# Side-chain replacements in a nanobody against RNA polymerase subunit sigma

The target was RNA polymerase subunit sigma, possibly a single domain of it, and the binder was a nanobody. None of these binders was made or assayed; all structures and binding effects were computed.

Target sequence: MLNKIRKQKIGDKEYSFKMTNRTIRKIDEKYGNYGSVIYGLMEGQQFYTNALRLVSMCCVDKEKVLINKEENTYEEKIKEWDIEELENVITGQQYQEITNLAVELYIDYMGLNKNNEEETKNKEAKKEKN

Starting nanobody: QVQLVETGGGLVQPGGSLRLSCAASGFAFKFFDMGWARQVPGKGLEWVSRIKSDGSTDYQDSVKGRFTISRDNAKSTVYLQMNSLKPEDTAVYYCAKYKFGTTTIPSLWGQGTQVTVSS

Numbering runs sequentially along each chain and follows no antibody scheme.

In the starting model, the nanobody's CDR1 loop lay against a helical surface. Its Ala28 rested on target Phe47 and Val103, Lys30 on Asn100, and Phe32 on Met42, while Phe31 spanned Asn100, Val103, Glu104 and Ile107. From CDR3, Phe100 covered target Met42 and Ile107, and Lys97 and Ser107 met target Glu43 through a salt bridge and a hydrogen bond, respectively. Framework Val2 sat against target Gly44.

Each mutant was built from the current lead and compared with it, beginning with this design.

## A28P and K99W

Binder Ala28 lay against target Phe47 and Val103, while Lys99 in CDR3 only grazed target Glu43. With A28P and K99W, the binder's predicted hold on the target loosened sharply. The mutant could not be placed reliably. Proline may have strained CDR1, or tryptophan crowded CDR3, but the pair did not separate these possibilities.

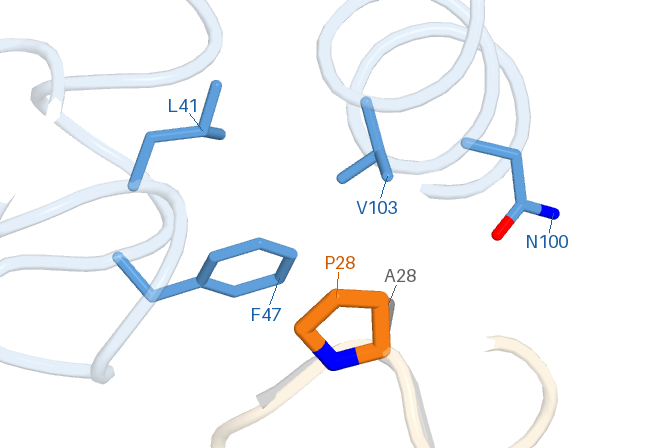
A28P beside target Leu41, Phe47, Asn100 and Val103, with the old side chain gray, the new one orange and target residues blue. Each close-up shows one of several predicted models, with close polar atoms joined by dashes; the discussion ignores those that don't recur across predictions.

## F31Y

This replacement added a hydroxyl to binder Phe31, whose ring touched target Asn100, Val103, Glu104 and Ile107. Against the current lead, the F31Y mutant lost heavily on predicted affinity. No dependable binding geometry emerged. The site may have offered the hydroxyl neither room nor a hydrogen-bond partner.

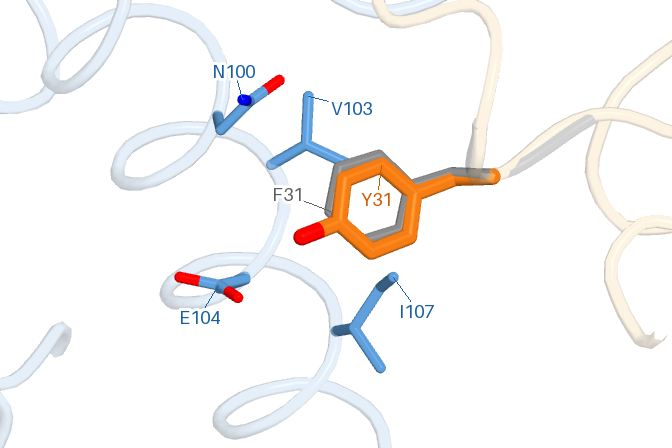
F31Y overlaid on the earlier pose, with target Asn100, Val103, Glu104 and Ile107.

## K97R

Binder Lys97 formed the salt bridge to target Glu43, and arginine preserved its charge. K97R amounted to a major downgrade to modelled binding. The nanobody's position became uncertain, perhaps because arginine's broad guanidinium group fitted poorly where lysine's compact tip had sat.

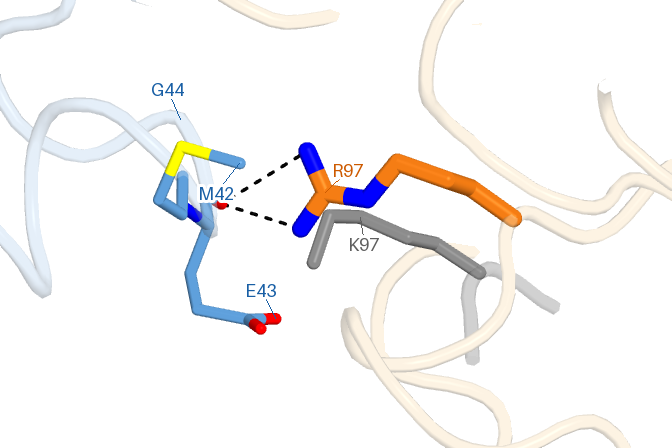
K97R beside target Met42, Glu43 and Gly44.

## F31T

Small, branched threonine replaced the binder ring that lay across the target helix from Asn100 to Ile107. The F31T mutant was expected to bind far less tightly than the current lead. It had no trustworthy placement. Threonine probably covered too little of target Val103 and Ile107; together with F31Y, this suggested that both size and nonpolar character mattered.

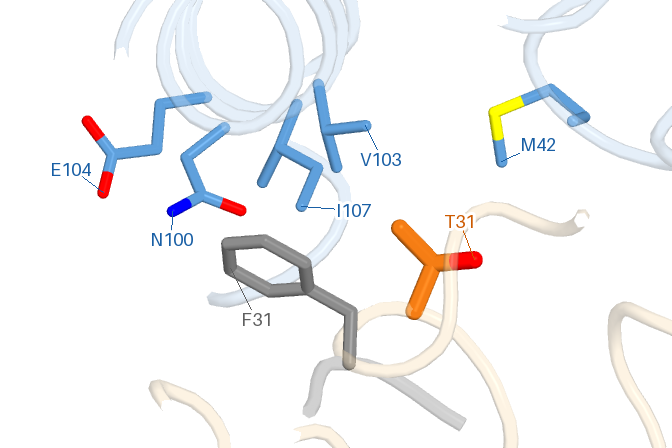
F31T beside target Met42, Asn100, Val103, Glu104 and Ile107.

## D58Y

Binder Asp58, in CDR2, had no consistent target contact. D58Y left the predicted strength of the interaction essentially undisturbed, and it was not kept. The pose moved, but tyrosine found no lasting partner either, which probably explained the indifference.

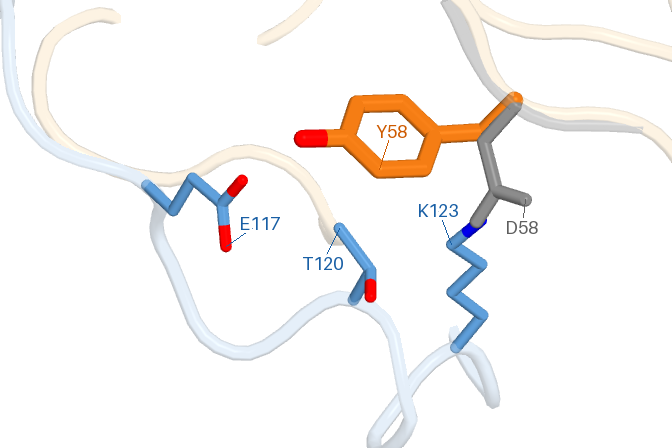
D58Y near target Glu117, Thr120 and Lys123, with the old binder overlaid on the new pose.

## A28Y and F100N

Binder Ala28 touched target Phe47 and Val103, and binder Phe100 touched Met42 and Ile107. The mutant carrying A28Y and F100N showed much poorer computed binding. Its orientation was unresolved. Tyrosine may have overfilled one site, and asparagine may have left the other's nonpolar surface bare, but neither effect was isolated.

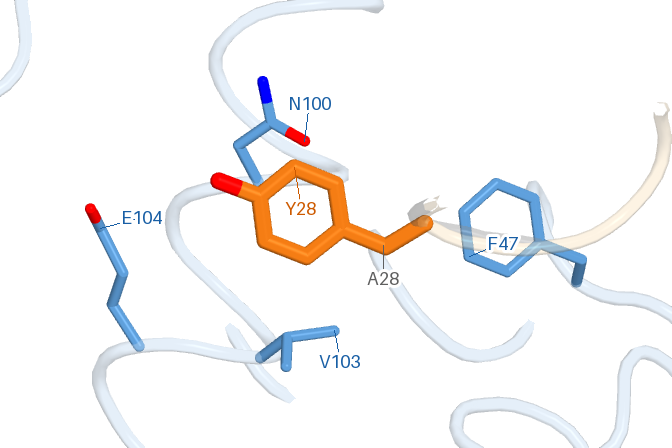
A28Y overlaid on the earlier pose, with target Phe47, Asn100, Val103 and Glu104.

## A28P

Here proline alone replaced binder Ala28, the neighbor of target Phe47 and Val103. With A28P, the modelled grip on the target slackened greatly. Again no reliable complex formed, so proline was sufficient for a loss like that seen alongside K99W. Its ring adds bulk and restricts the backbone, and either could have disturbed a close fit.

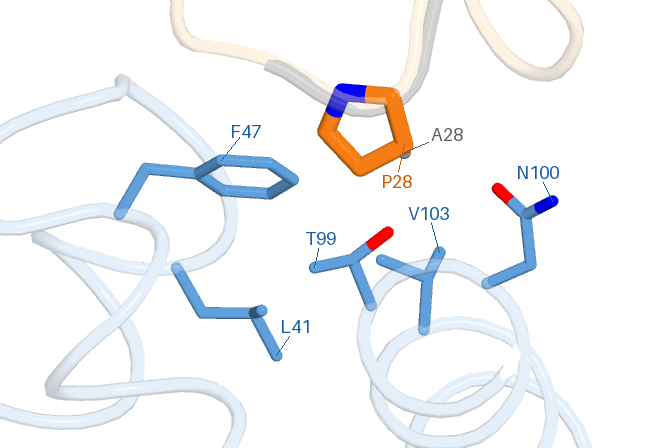
A28P overlaid on the earlier pose, with target Leu41, Phe47, Thr99, Asn100 and Val103.

## P106A

Binder Pro106 sat in CDR3 without regularly touching the target. Against the current lead, the P106A mutant roughly tied on predicted affinity and was set aside. The pose shifted, and alanine was likewise unengaged. The loop apparently did not depend on proline's rigidity here.

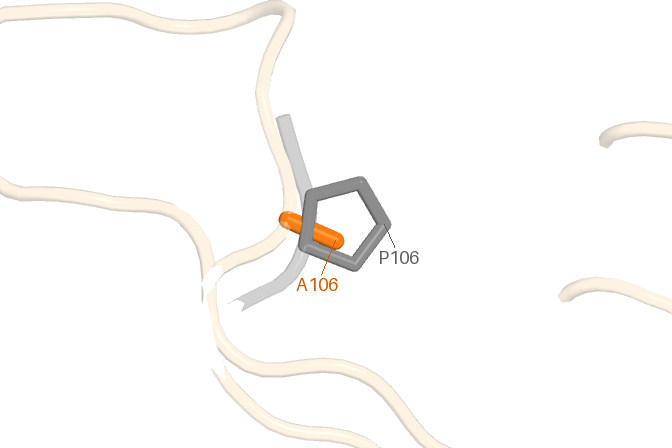
P106A, with no target residue close enough to be drawn.

## Y98F

Binder Tyr98, in CDR3, made no sustained target contact, and phenylalanine removed only its hydroxyl. Y98F counted as an upgrade to predicted binding, and this mutant became the current lead. The pose changed, yet Phe98 gained no stable contact, so its contacts did not explain the result. An indirect effect on the loop was possible.

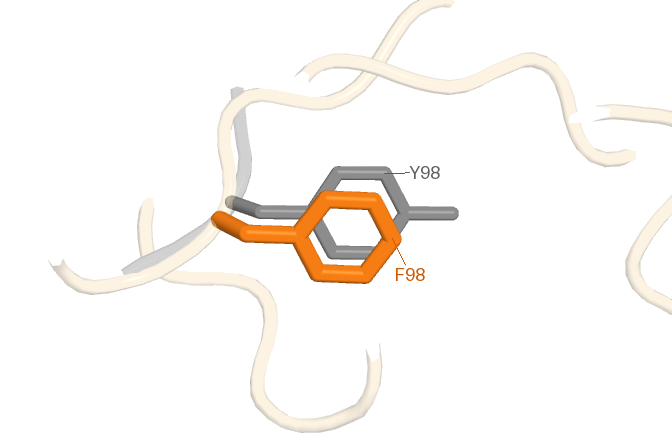
Y98F, with no target residue within drawing range.

## A28M

Methionine put a long, flexible side chain where binder Ala28 met target Phe47 and Val103. The A28M mutant was predicted to bind much more weakly than the current lead. It could not be positioned with confidence. Hydrophobic character was evidently not enough, and the results with methionine, proline and tyrosine were all consistent with a space suited to a small residue.

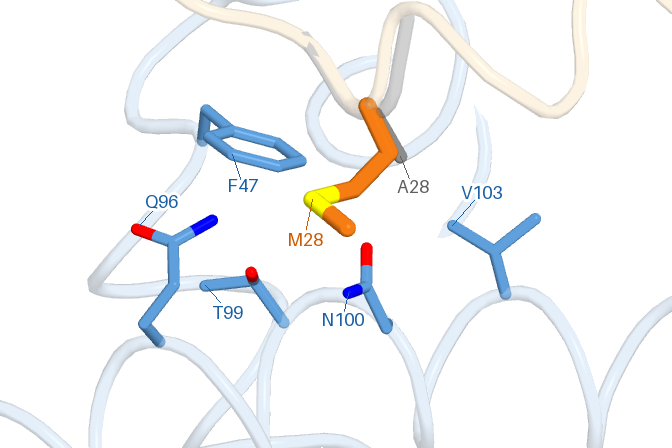
A28M overlaid on the earlier pose, with target Phe47, Gln96, Thr99, Asn100 and Val103.

## D33N and F100Y

Binder Asp33, in CDR1, lacked a steady target partner, while Phe100 in the current lead touched target Met42, Ile107 and Leu112. With D33N and F100Y, the computed interaction was reinforced, and both joined Y98F in the current lead.

The pose adjusted, but Tyr100 kept the same neighbors and Asn33 remained unengaged, leaving the gain unexplained by their contacts. Removing a negative charge might have suited a site containing several glutamates, or the hydroxyl might have helped seat the ring. Neither replacement could take the credit alone.

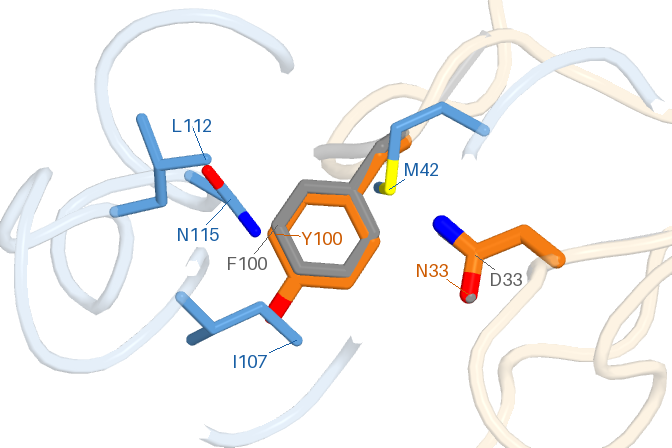
F100Y and D33N with target Met42, Ile107, Leu112 and Asn115, the old binder overlaid on the new pose.

## T103D and S107K

In CDR3, binder Thr103 had no regular target contact, whereas Ser107 hydrogen-bonded to target Glu43. The mutant with T103D and S107K displayed far weaker predicted binding. No credible pose remained. Although lysine could in principle pair with Glu43, it may have been too long for serine's place or repelled binder Lys97. The new aspartate could also have contributed.

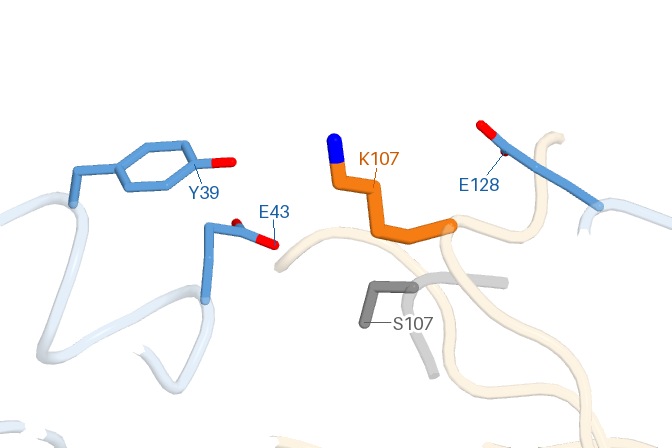
S107K beside target Tyr39, Glu43 and Glu128.

## Y100F and T102S

Binder Tyr100 rested on target Met42, Ile107 and Leu112, and Thr102 in CDR3 brushed target Asn122. With Y100F and T102S, the binder's predicted hold loosened. In the shifted pose, Phe100 retained the ring's partners, while Ser102 lost the faint contact. The result was consistent with a preference for tyrosine at position 100, although a second replacement again prevented a firm attribution.

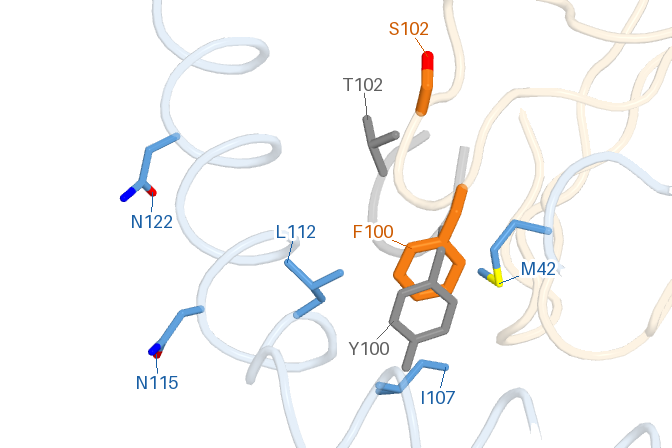
Y100F and T102S with target Met42, Ile107, Leu112, Asn115 and Asn122.

## D58N

Asparagine neutralized binder Asp58, which still had no persistent target partner. Against the current lead, the D58N mutant came out about even on computed affinity and was not carried forward. The pose moved without engaging Asn58. As with tyrosine, the charge at this position seemed to matter little.

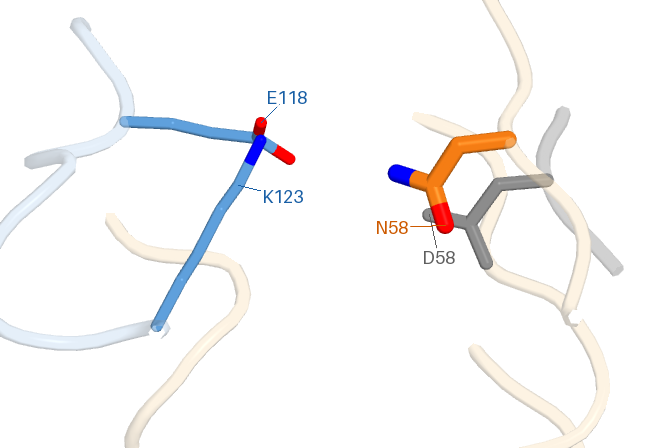
D58N near target Glu118 and Lys123.

## F31Q and K99H

Binder Phe31 covered target Asn100, Val103, Glu104 and Ile107, and binder Lys99 skimmed Glu43. Together, F31Q and K99H were a severe downgrade to predicted binding. The complex was poorly defined. Given the other Phe31 mutants, trading the ring for a polar amide was the likelier cause, though histidine's part remained unknown.

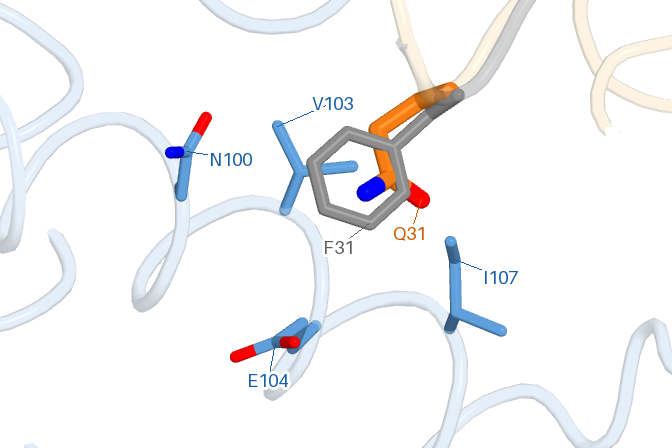
F31Q overlaid on the earlier pose, with target Asn100, Val103, Glu104 and Ile107.

## K97R and K99R

In the current lead, binder Lys97 both paired with target Glu43 and hydrogen-bonded to the backbone of Met42; binder Lys99 only just reached Glu43. The mutant with K97R and K99R was expected to bind far less tightly than that lead.

Arg97 kept the salt bridge in a shifted pose, but the backbone bond disappeared, as did the bond from binder Ser107 to Glu43. Arg99 held no steady contact. Since K97R had also fared badly alone, arginine probably disrupted a polar network that required the proper shape as well as charge.

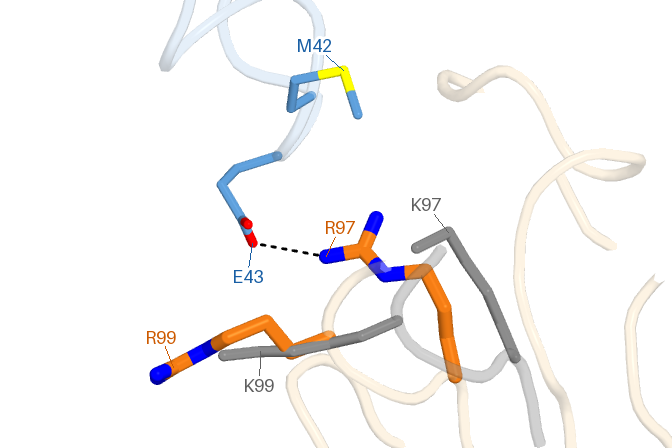
K97R and K99R beside target Met42 and Glu43.

## G26M

Binder Gly26, in CDR1, made glancing contact with target Gly44 and Phe47. G26M strengthened the modelled interaction and was added to the current lead. Met26 still touched those residues only lightly, while the pose shifted and binder Val2 lost its packing against Gly44. These contacts did not account for the gain; replacing a flexible glycine may have steadied the loop.

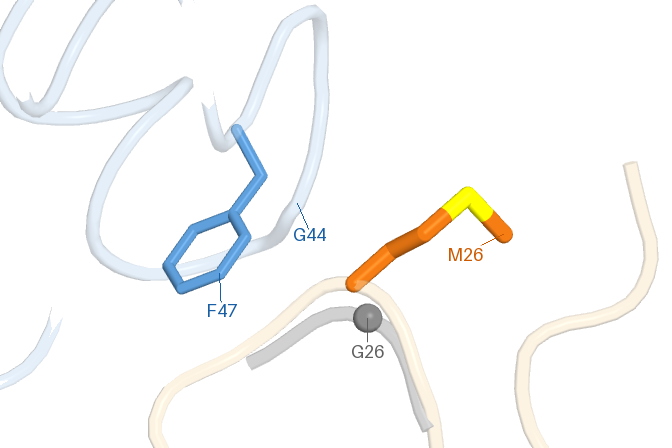
G26M beside target Gly44 and Phe47.

## F31E

Glutamate replaced binder Phe31 at its contact with target Asn100, Val103, Glu104 and Ile107. The F31E mutant showed drastically poorer predicted binding. No reliable arrangement was found. Beyond the loss of the ring, a carboxylate was probably costly to bury against Val103 and Ile107 and may have been repelled by Glu104.

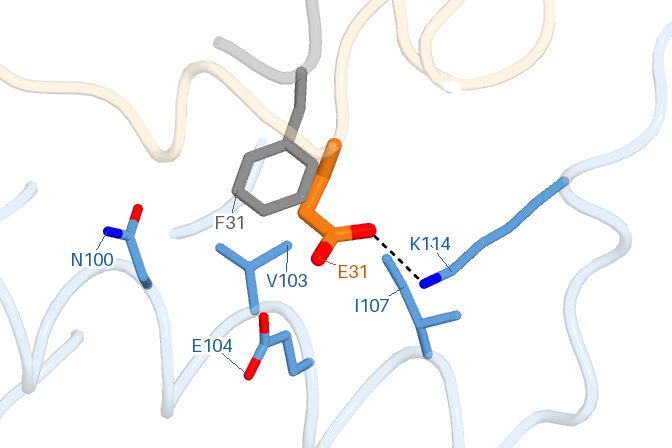
F31E beside target Asn100, Val103, Glu104, Ile107 and Lys114.

## The design with G26M, D33N, Y98F and F100Y

The best design of the series carried G26M, D33N, Y98F and F100Y, and it ranked far above the start in predicted binding.

Final nanobody: QVQLVETGGGLVQPGGSLRLSCAASMFAFKFFNMGWARQVPGKGLEWVSRIKSDGSTDYQDSVKGRFTISRDNAKSTVYLQMNSLKPEDTAVYYCAKFKYGTTTIPSLWGQGTQVTVSS

Its interface was modelled with confidence and preserved the main CDR1 and CDR3 contacts. Relative to the start, binder Gln3 added a hydrogen bond to the backbone of target Glu43, Lys97 added one to the backbone of Met42, and the ring at position 100 also reached target Leu112.

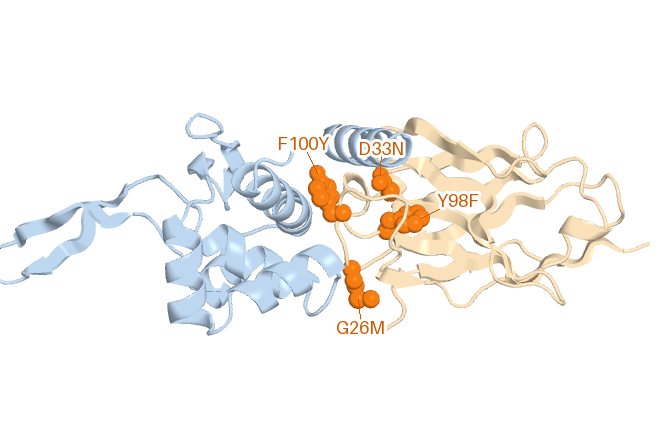
The whole final complex, with the target pale blue, the binder pale orange and side chains that differ from the start as orange spheres.

## What this target wants from a binder

The predictions favored a close nonpolar fit along the target helices. That meant phenylalanine at binder position 31 against Val103 and Ile107, and a small alanine at 28 against Phe47 and Val103. An aromatic ring at binder position 100, possibly best as tyrosine, covered Met42, Ile107 and Leu112. Binder Lys30 and Phe32 also carried contacts but were never varied.

Around target Glu43, the models favored lysine at binder position 97, supported by Ser107. Met26, Phe98 and the pairing of Asn33 with Tyr100 improved predicted binding without gaining contacts of their own, while positions 58 and 106 tolerated the replacements tried.

The predictions argued against proline or bulky residues at 28, polar or charged groups at 31, and arginine at 97. Asparagine at 100 and lysine at 107 were also suspect, though seen only in double mutants. At the core of this interface, even replacements as conservative as F31Y and K97R were predicted to be costly.